A surface that mixes aromatic side chains with exposed loop backbone asks two things of a binder: cover the nonpolar faces, and replace the hydrogen bonds that polar groups lose when water leaves. Here a nanobody meets such a surface on a MmcQ/YjbR family DNA-binding protein from Prevotella. Every structure and verdict below comes from prediction, and no affinity has been measured.

Target: MNIEDLRSFFLSLSGNVVEKFPFQQFKTARNALAFYTGGHIFCYSDINELRHVTVKYRKEDMSASLEEYDCLELPYYGNLKYWIGTDATRAEMALLKRLITDSFRLTGKKK

Starting nanobody: QVQLQESGGGLVQPGGSLRLSCAASGTILSFSEWGWYRQAPGKERELVASISRGGIAEYAESVEGRFTISRDNVKNTLYLQMNSLKPEDTAMYYCRDLFDPSWGQGTQVTVSS

Structure prediction before any mutation:
């Protein structure tokens, strides 16, 4: 899967999904693409590397999921309590789509 | 719920210094990446400094060498040391988690010419 496939999937979740480069003022984070719903980020990744596609995740499920799925890891970016990292070059497509969809739904519940 | 309280702003002369503070509750600063944003009248908010979970700082070109972001994990407080202040640094300053938006009230910095 490449970044264009991910963008197409994210945009298909809702007409209200917005994409931005919120850190473009910093050289090391310039290529971090973030996807928003309701003004809140629900997924982000570097456009050139999909080893760290990062999504919101239920804190209660974090430890078990990290042990069960070797493509999941502590987040490369964001709060360790609420975000989980996904290696999209190794994750099954169905798992990745579920993770993204769940993050979108969790984030949408905030107003 | 994360709550943020910025303080330390004020009126200073060009060339002066201020130290801004951000007290955070409902989160632990070292769990995330944090930044200082500013918004001048008629402009959009801009990120001017950030600090990674590992303590690595990055700066916008306009403030590099003059501002220093830091954190105190014991006090759970984020700081912005601002030196060699210029009139163009006049703005409302906000601290924020880079990935989980939660805006505080901000603290006003005014550099009189």
């Amino acid at each position: 899967m490449n970044i264009e496939d991910l963008r197409s999937f994210f945009l298909s979740l809702s007409g209200n999904v917005v994409e931005k480069f919120p850190f473009q003022q910093f050289k090391t984070a310039r290529n971090a693409l973030a996807f928003y719903t309701g003004g809140h980020i629900f997924c982000y990744s570097d456009i050139n590397e999909l080893r760290h596609v990062t999504v919101k995740y239920r804190k209660e499920d974090m430890s078990a999921s990290l042990e069960e799925y070797d493509c999941l890891e502590l987040p490369y970016y964001g709060n360790l309590k609420y975000w989980i990292g996904t290696d999209a070059t190794r994750a099954e497509m169905a798992l990745l789509k579920r993770l993204i969809t769940d993050s979108f739904r969790l984030t949408g519940k905030k107003k | 719920q994360v709550q943020l309280q910025e303080s330390g702003g004020g009126l200073v002369q060009p060339g002066g210094s201020l130290r801004l503070s951000c007290a955070a509750s409902g989160t632990i600063l070292s769990f995330s990446e944090w930044g200082w944003y500013r918004q001048a009248p008629g402009k959009e908010r801009e990120l001017v400094a950030s600090i990674s979970r590992g303590g690595i700082a990055e700066y916008a070109e306009s403030v590099e060498g003059r501002f220093t972001i830091s954190r105190d994990n014991v006090k759970n407080t984020l700081y912005l040391q601002m030196n060699s202040l210029k009139p163009e640094d006049t703005a409302m300053y906000y601290c924020r988690d880079l990935f989980d938006p939660s805006w505080g009230q901000g603290t006003q910095v005014t550099v009189s010419s």

Numbering is sequential along each chain and follows no antibody scheme. Each round edits the best nanobody so far, called the reference.

## Round 1: S50K/F99W/S102F

S50K/F99W/S102F versus the starting design: the predicted advantage goes to the variant. In CDR3, F99 lies against target F23, Y44, Y77 and G78. Tryptophan keeps these partners and adds I41 and W83, suggesting that its larger ring fills the space better. Binder K50 rests on target F26 as serine does, and position 102 makes no steady contact either way.

Target N79 trades hydrogen bonds with binder T27 and S32 for one with D97, and binder E33 leaves target Y77. All three edits carry forward, their shares unresolved.

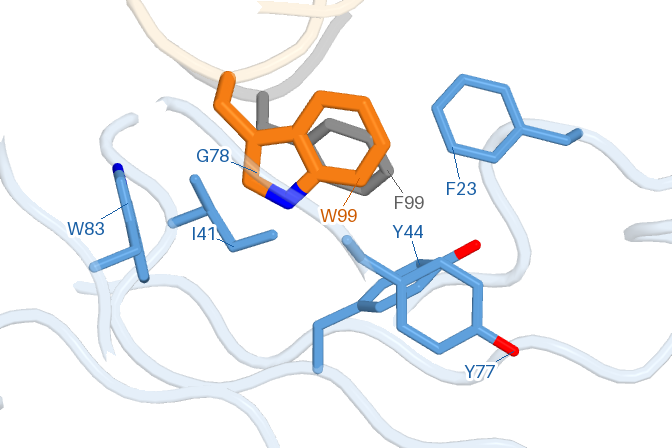
F99W amid target F23, Y44, Y77 and W83, with the old side chain gray, the new one orange and target residues blue. These views use one predicted model apiece and draw its polar contacts as dashes; some don't hold up in repeat predictions, and the text doesn't count them.

## Round 2: Y59R

According to the prediction, Y59R makes the nanobody far worse at holding the target. Y59, in CDR2, only grazes target F26, yet the arginine variant cannot be placed reliably. So faint a contact does not explain the loss.

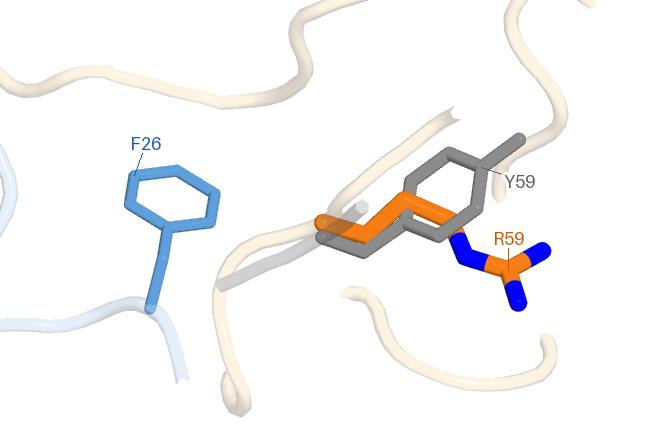
Y59R overlaid on the reference pose beside target F26.

## Round 3: R53G/E58D/Y59D

Under R53G/E58D/Y59D, predicted affinity falls steeply. In the reference CDR2, R53 hydrogen-bonds to the backbone of target P75, Y76 and G78 and leans on L80, while binder E58 bonds to target T28. The variant has no dependable pose. Removing one side chain, shortening another and making the loop more negative could each contribute.

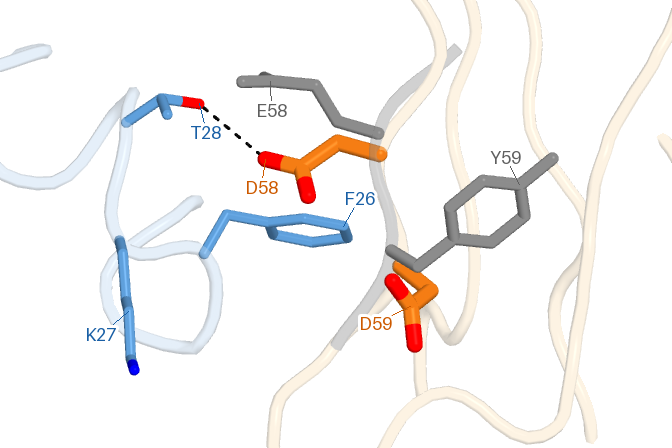
E58D and Y59D near target F26, K27 and T28.

## Round 4: R53W/Y59M/W99K

Built from the reference, R53W/Y59M/W99K is predicted to be much the weaker binder, and its placement is uncertain. Lysine would bring a charge among the target rings surrounding binder W99, and tryptophan at 53 lacks arginine's array of hydrogen-bond donors. Neither effect can be separated from that of Y59M.

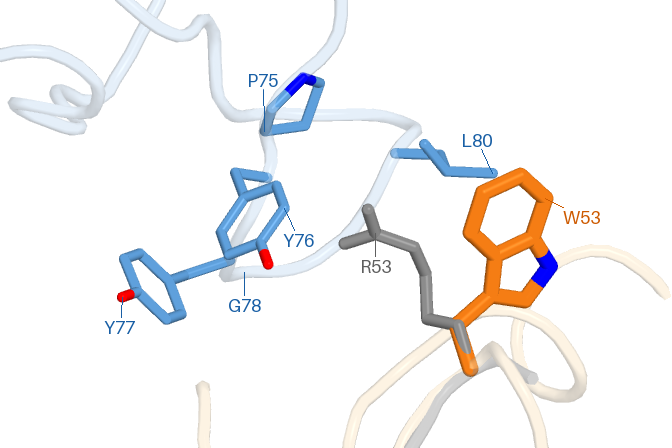
R53W overlaid on the reference pose by target P75, Y76, G78 and L80.

## Round 5: W99Y

With W99Y, the nanobody is expected to bind far more loosely. No convincing complex emerges, although tyrosine is also aromatic. Its smaller ring may fail to span the space between target F23, Y77 and W83, or its hydroxyl may be buried without a partner.

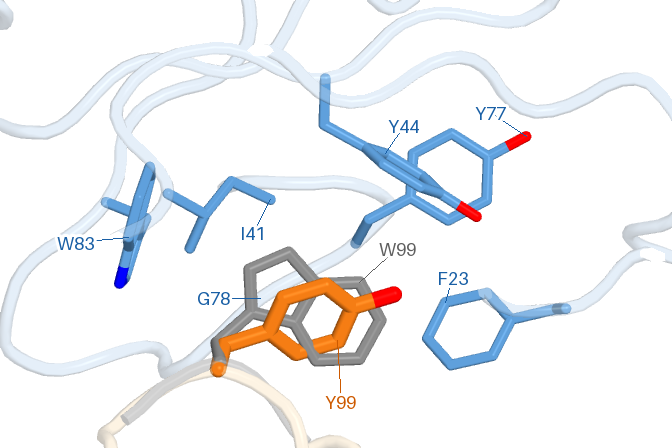
W99Y overlaid on the reference pose among target F23, Y44, Y77 and W83.

## Round 6: F31T/R53I/L98Y

Against the target, the F31T/R53I/L98Y form performs far worse than the reference in the calculation. Binder F31, in CDR1, touches target L80 and pairs with its backbone, and binder L98 meets target F23. The variant's geometry is unresolved. Threonine could in principle keep the backbone pairing, but isoleucine cannot supply the side-chain hydrogen bonds of R53.

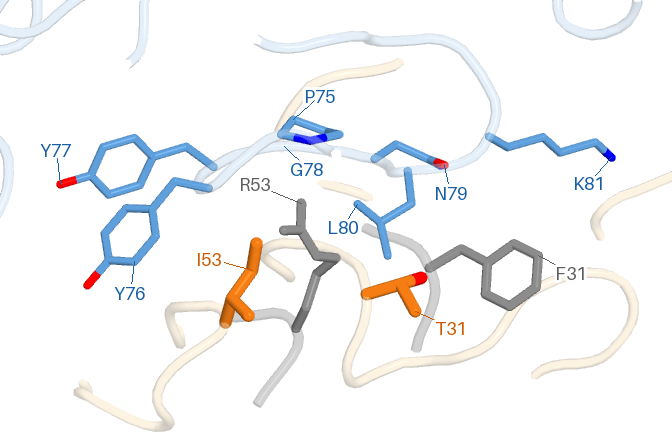
R53I and F31T along target P75 to K81.

## Round 7: K50I/L98W

K50I/L98W versus the reference: the computed advantage lies heavily with the reference. There, binder K50 and L98 sit against target F26 and F23, respectively. Both replacements are hydrophobic, yet no reliable arrangement results. A branched residue at 50 or a bulky ring at 98 may be a poor fit in shape.

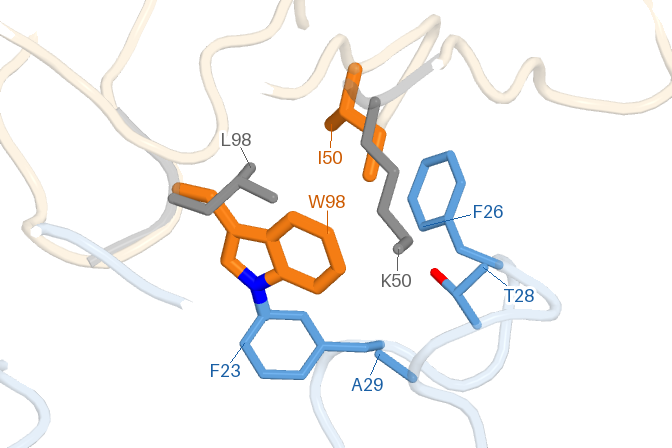
L98W and K50I with target F23, F26, T28 and A29.

## Round 8: D100T

The prediction has D100T making the nanobody much worse at holding the target. In the reference, this CDR3 aspartate forms a salt bridge with target K110. Neutral threonine cannot replace that charge pairing, which may be why the variant finds no clear binding position.

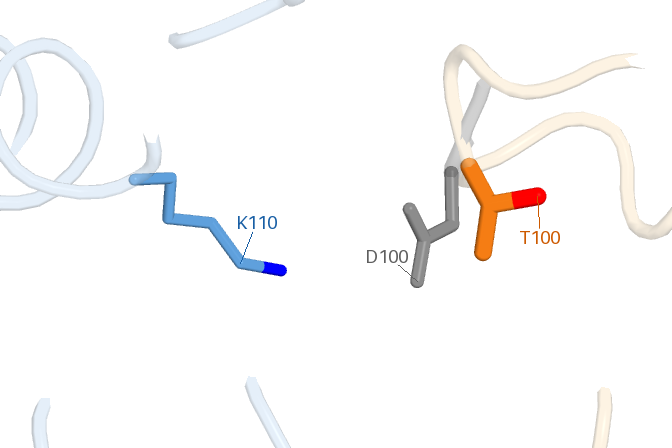
D100T overlaid on the reference pose near target K110.

## Round 9: E58Q/D97G

Under E58Q/D97G, modelled affinity drops sharply, and the pose becomes doubtful. Binder E58 hydrogen-bonds to both backbone and side chain of target T28, and binder D97 to target N79. An amide is a weaker acceptor than a carboxylate, while glycine removes a side chain and may loosen CDR3. Either edit could be responsible.

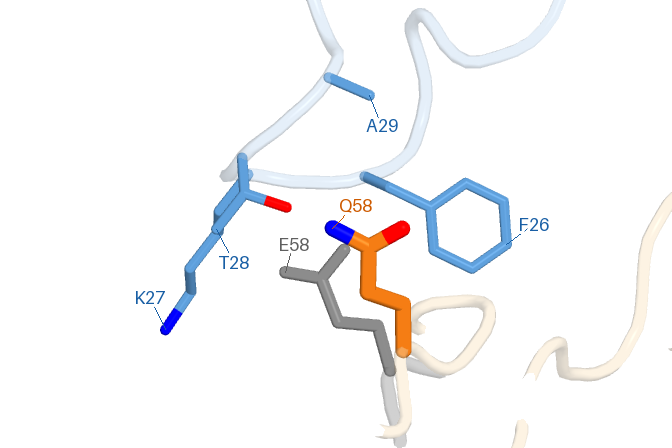
E58Q overlaid on the reference pose beside target F26 to A29.

## Round 10: R53D/P101Y

The R53D/P101Y variant of the reference is a far weaker binder by prediction, with no trustworthy structure. Aspartate would offer negative charge to the target backbone oxygens that arginine can donate to. Tyrosine may also crowd the spot where binder P101 meets target H40.

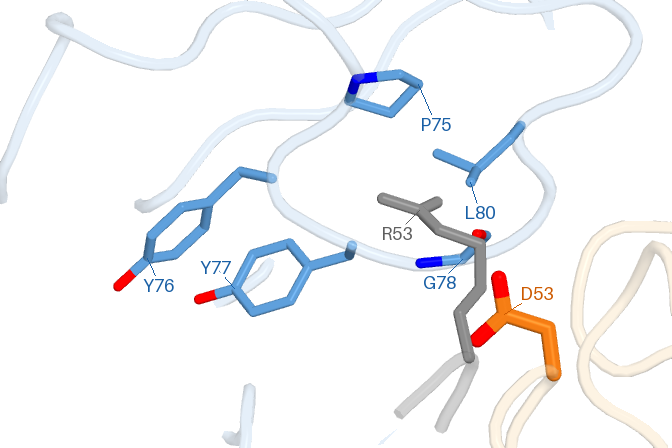
R53D facing target P75, Y76, G78 and L80.

## Round 11: R53V/W99S

As for R53V/W99S, computed binding is much looser. Valine gives up the hydrogen bonds from binder R53 to the target backbone, and serine would leave most of the space around binder W99 empty. With no credible pose to inspect, both explanations remain inferences.

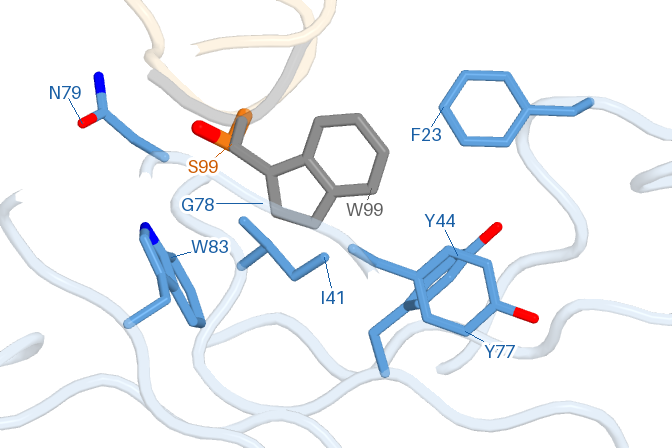
W99S overlaid on the reference pose among target F23, Y44, Y77 and W83.

## Round 12: E58N/W99H

The E58N/W99H form is predicted to perform far below the reference against the target, and its orientation is unsettled. Asparagine may be too short to reach target T28. Histidine keeps a flat ring but offers the target's aromatic cluster much less nonpolar surface than tryptophan.

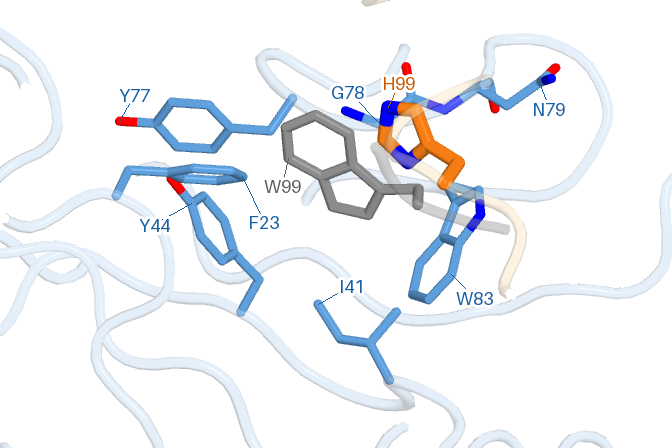
W99H overlaid on the reference pose among target F23, Y44, Y77 and W83.

## Round 13: P101S

P101S versus the reference: predicted binding favors the variant. Proline at this CDR3 position rests against target H40. Serine keeps that contact and adds a hydrogen bond to the backbone of target G39. Unlike proline, it has a hydroxyl and a backbone NH, so the gain plausibly comes from added bonding without added bulk.

Elsewhere, target N79 again bonds to binder T27 and S32 in place of D97. Binder F31 reaches target K81, and binder W99 loses target I41. The variant becomes the reference.

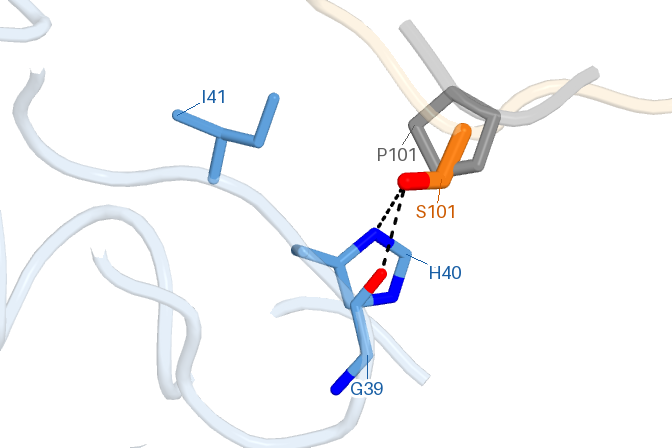
P101S beside target G39, H40 and I41.

## Round 14: K50S/W99F

By the prediction, K50S/W99F leaves the nanobody far less able to hold the target. Both edits restore starting residues, but in this background no secure pose appears. Reference K50 now bonds to the backbone of target T28, and binder W99 reaches target A29 and W83. The smaller residues probably fall short of these partners, though the cost cannot be divided between them.

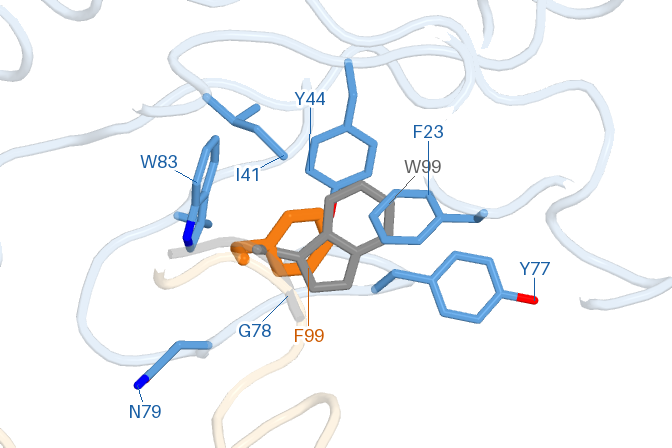
W99F among target F23, Y44, Y77 and W83.

## Round 15: L98V

Under L98V, expected affinity moves downward. Valine still touches target F23, which binder K50 now also contacts. However, binder T27, F31 and E33 lose interactions with target N79, L80 and G78, respectively. The shorter side chain may shift the nanobody at the expense of CDR1. Leucine stays.

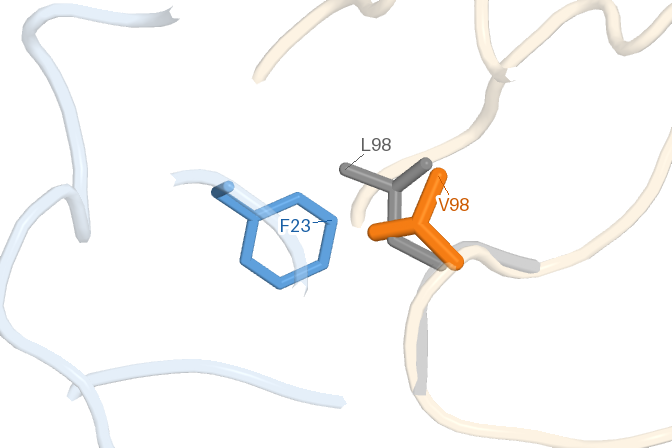
L98V against target F23.

## Round 16: E33Y/S101F

Derived from the reference, E33Y/S101F is modelled as much the weaker binder, without a well-defined complex. Binder E33 lies on target Y77 and bonds to the G78 backbone, while binder S101 bonds to target G39. Large rings could disrupt either polar contact, and phenylalanine has no hydroxyl to offer.

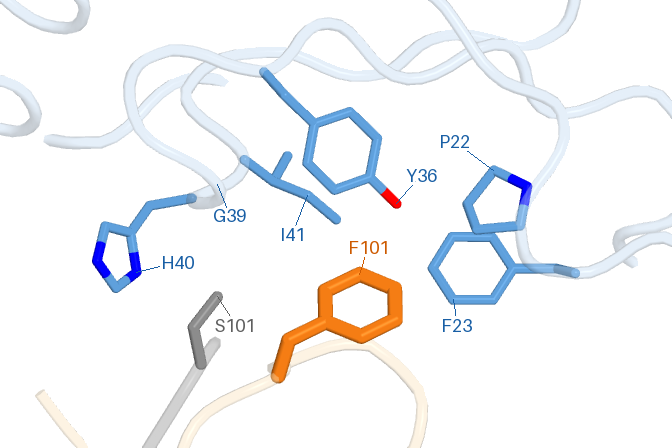
S101F near target F23, Y36, G39 and H40.

## Round 17: T27S/E58L/S101A

With T27S/E58L/S101A, the predicted grip is far looser and the placement unreliable. Leucine cannot reproduce the hydrogen bonds from binder E58 to target K27 and T28. Alanine removes the hydroxyl near target G39, and serine at 27 may alter the bond to target N79. No single edit can be blamed.

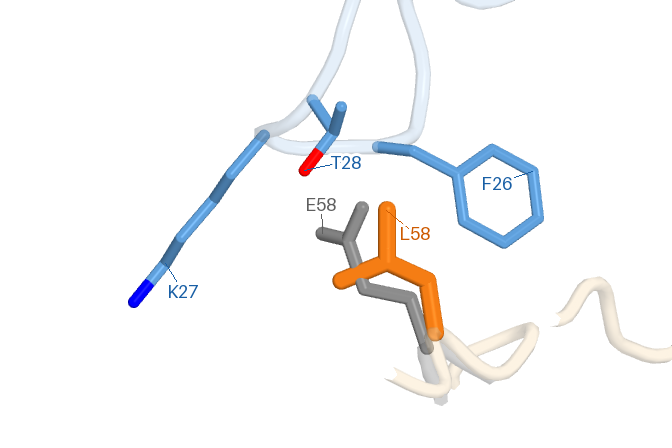
E58L overlaid on the reference pose by target F26, K27 and T28.

## Round 18: F31D/E33D

Against the target, the F31D/E33D form is computed to outperform the reference. Binder D31 gives up phenylalanine's packing against target L80 and K81, keeps the backbone bond to L80, and forms a salt bridge with K81. Binder D33 retains the bond to target G78 but no longer touches Y77.

Binder T27 also loses target N79, and binder R53 loses target Y77. The new charge pair may outweigh these losses, although neither edit is tested alone. Both carry forward.

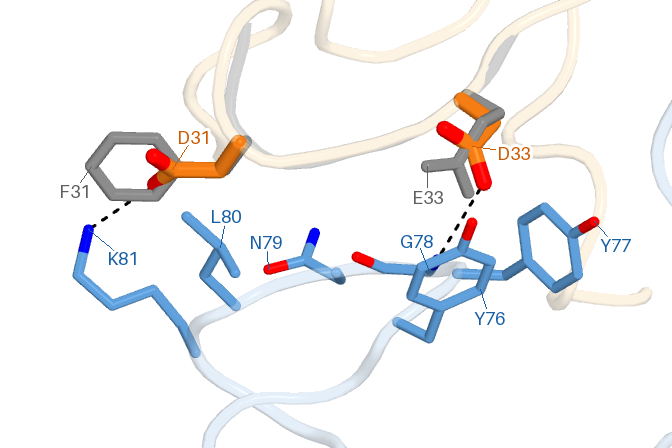
F31D and E33D along target Y76 to K81.

## Round 19: D31Y/S32Y/K50M

D31Y/S32Y/K50M versus the reference: the reference keeps a wide predicted advantage. Tyrosine at 31 forfeits the salt bridge to target K81, and at 32 it may crowd target N79, whose backbone bonds to the serine. Methionine lacks the amino group that links binder K50 to target T28. The variant's structure is too uncertain to distinguish these causes.

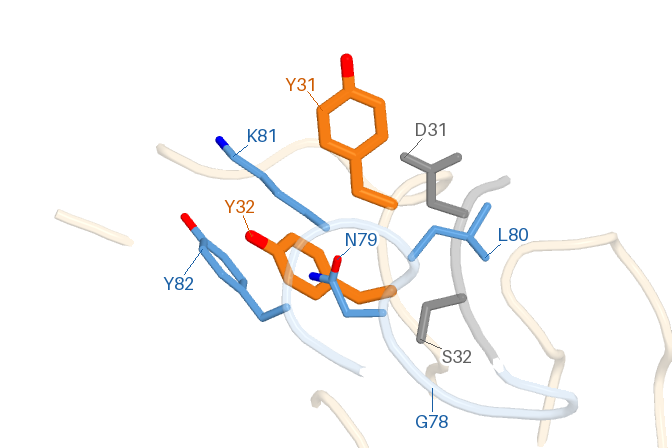
D31Y and S32Y along target G78 to Y82.

## What the site asks of a binder

The best design is that of round 18, which carries F31D/E33D/S50K/F99W/P101S/S102F. Its interface is confidently modelled, and it is predicted to bind far better than the starting nanobody.

Final nanobody: QVQLQESGGGLVQPGGSLRLSCAASGTILSDSDWGWYRQAPGKERELVAKISRGGIAEYAESVEGRFTISRDNVKNTLYLQMNSLKPEDTAMYYCRDLWDSFWGQGTQVTVSS

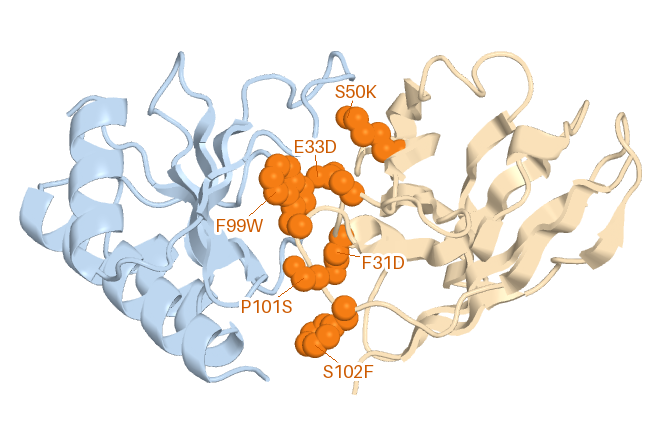
The final complex, with the target pale blue, the nanobody pale orange and side chains that differ from the start as orange spheres.

The predictions favor a closely fitted nonpolar center. Binder W99 lies among target F23, Y44, Y77 and W83, with binder L98 against target F23 and the untested framework residue L47 against target F23 and F26. Even the conservative edits W99Y and L98V lower predicted binding.

Around this center, they favor polar side chains that engage the target's backbone: arginine at binder position 53 for target P75, Y76 and G78, lysine at 50 and glutamate at 58 for target T28, and serine at 101 for target G39. In CDR1, they favor aspartate at 31 facing target K81, with compact S32 and D33 bonding to target N79 and G78. Of these, only serine at 101 is supported by an isolated edit. Single edits also argue for keeping binder Y59 and D100, although neither has a clear contact in the final model.

The predictions disfavor designs that shrink the ring at binder position 99, replace R53 or E58, or put aromatic bulk at 32, 33, 98 or 101, with the caution that most of these changes are seen only in combination.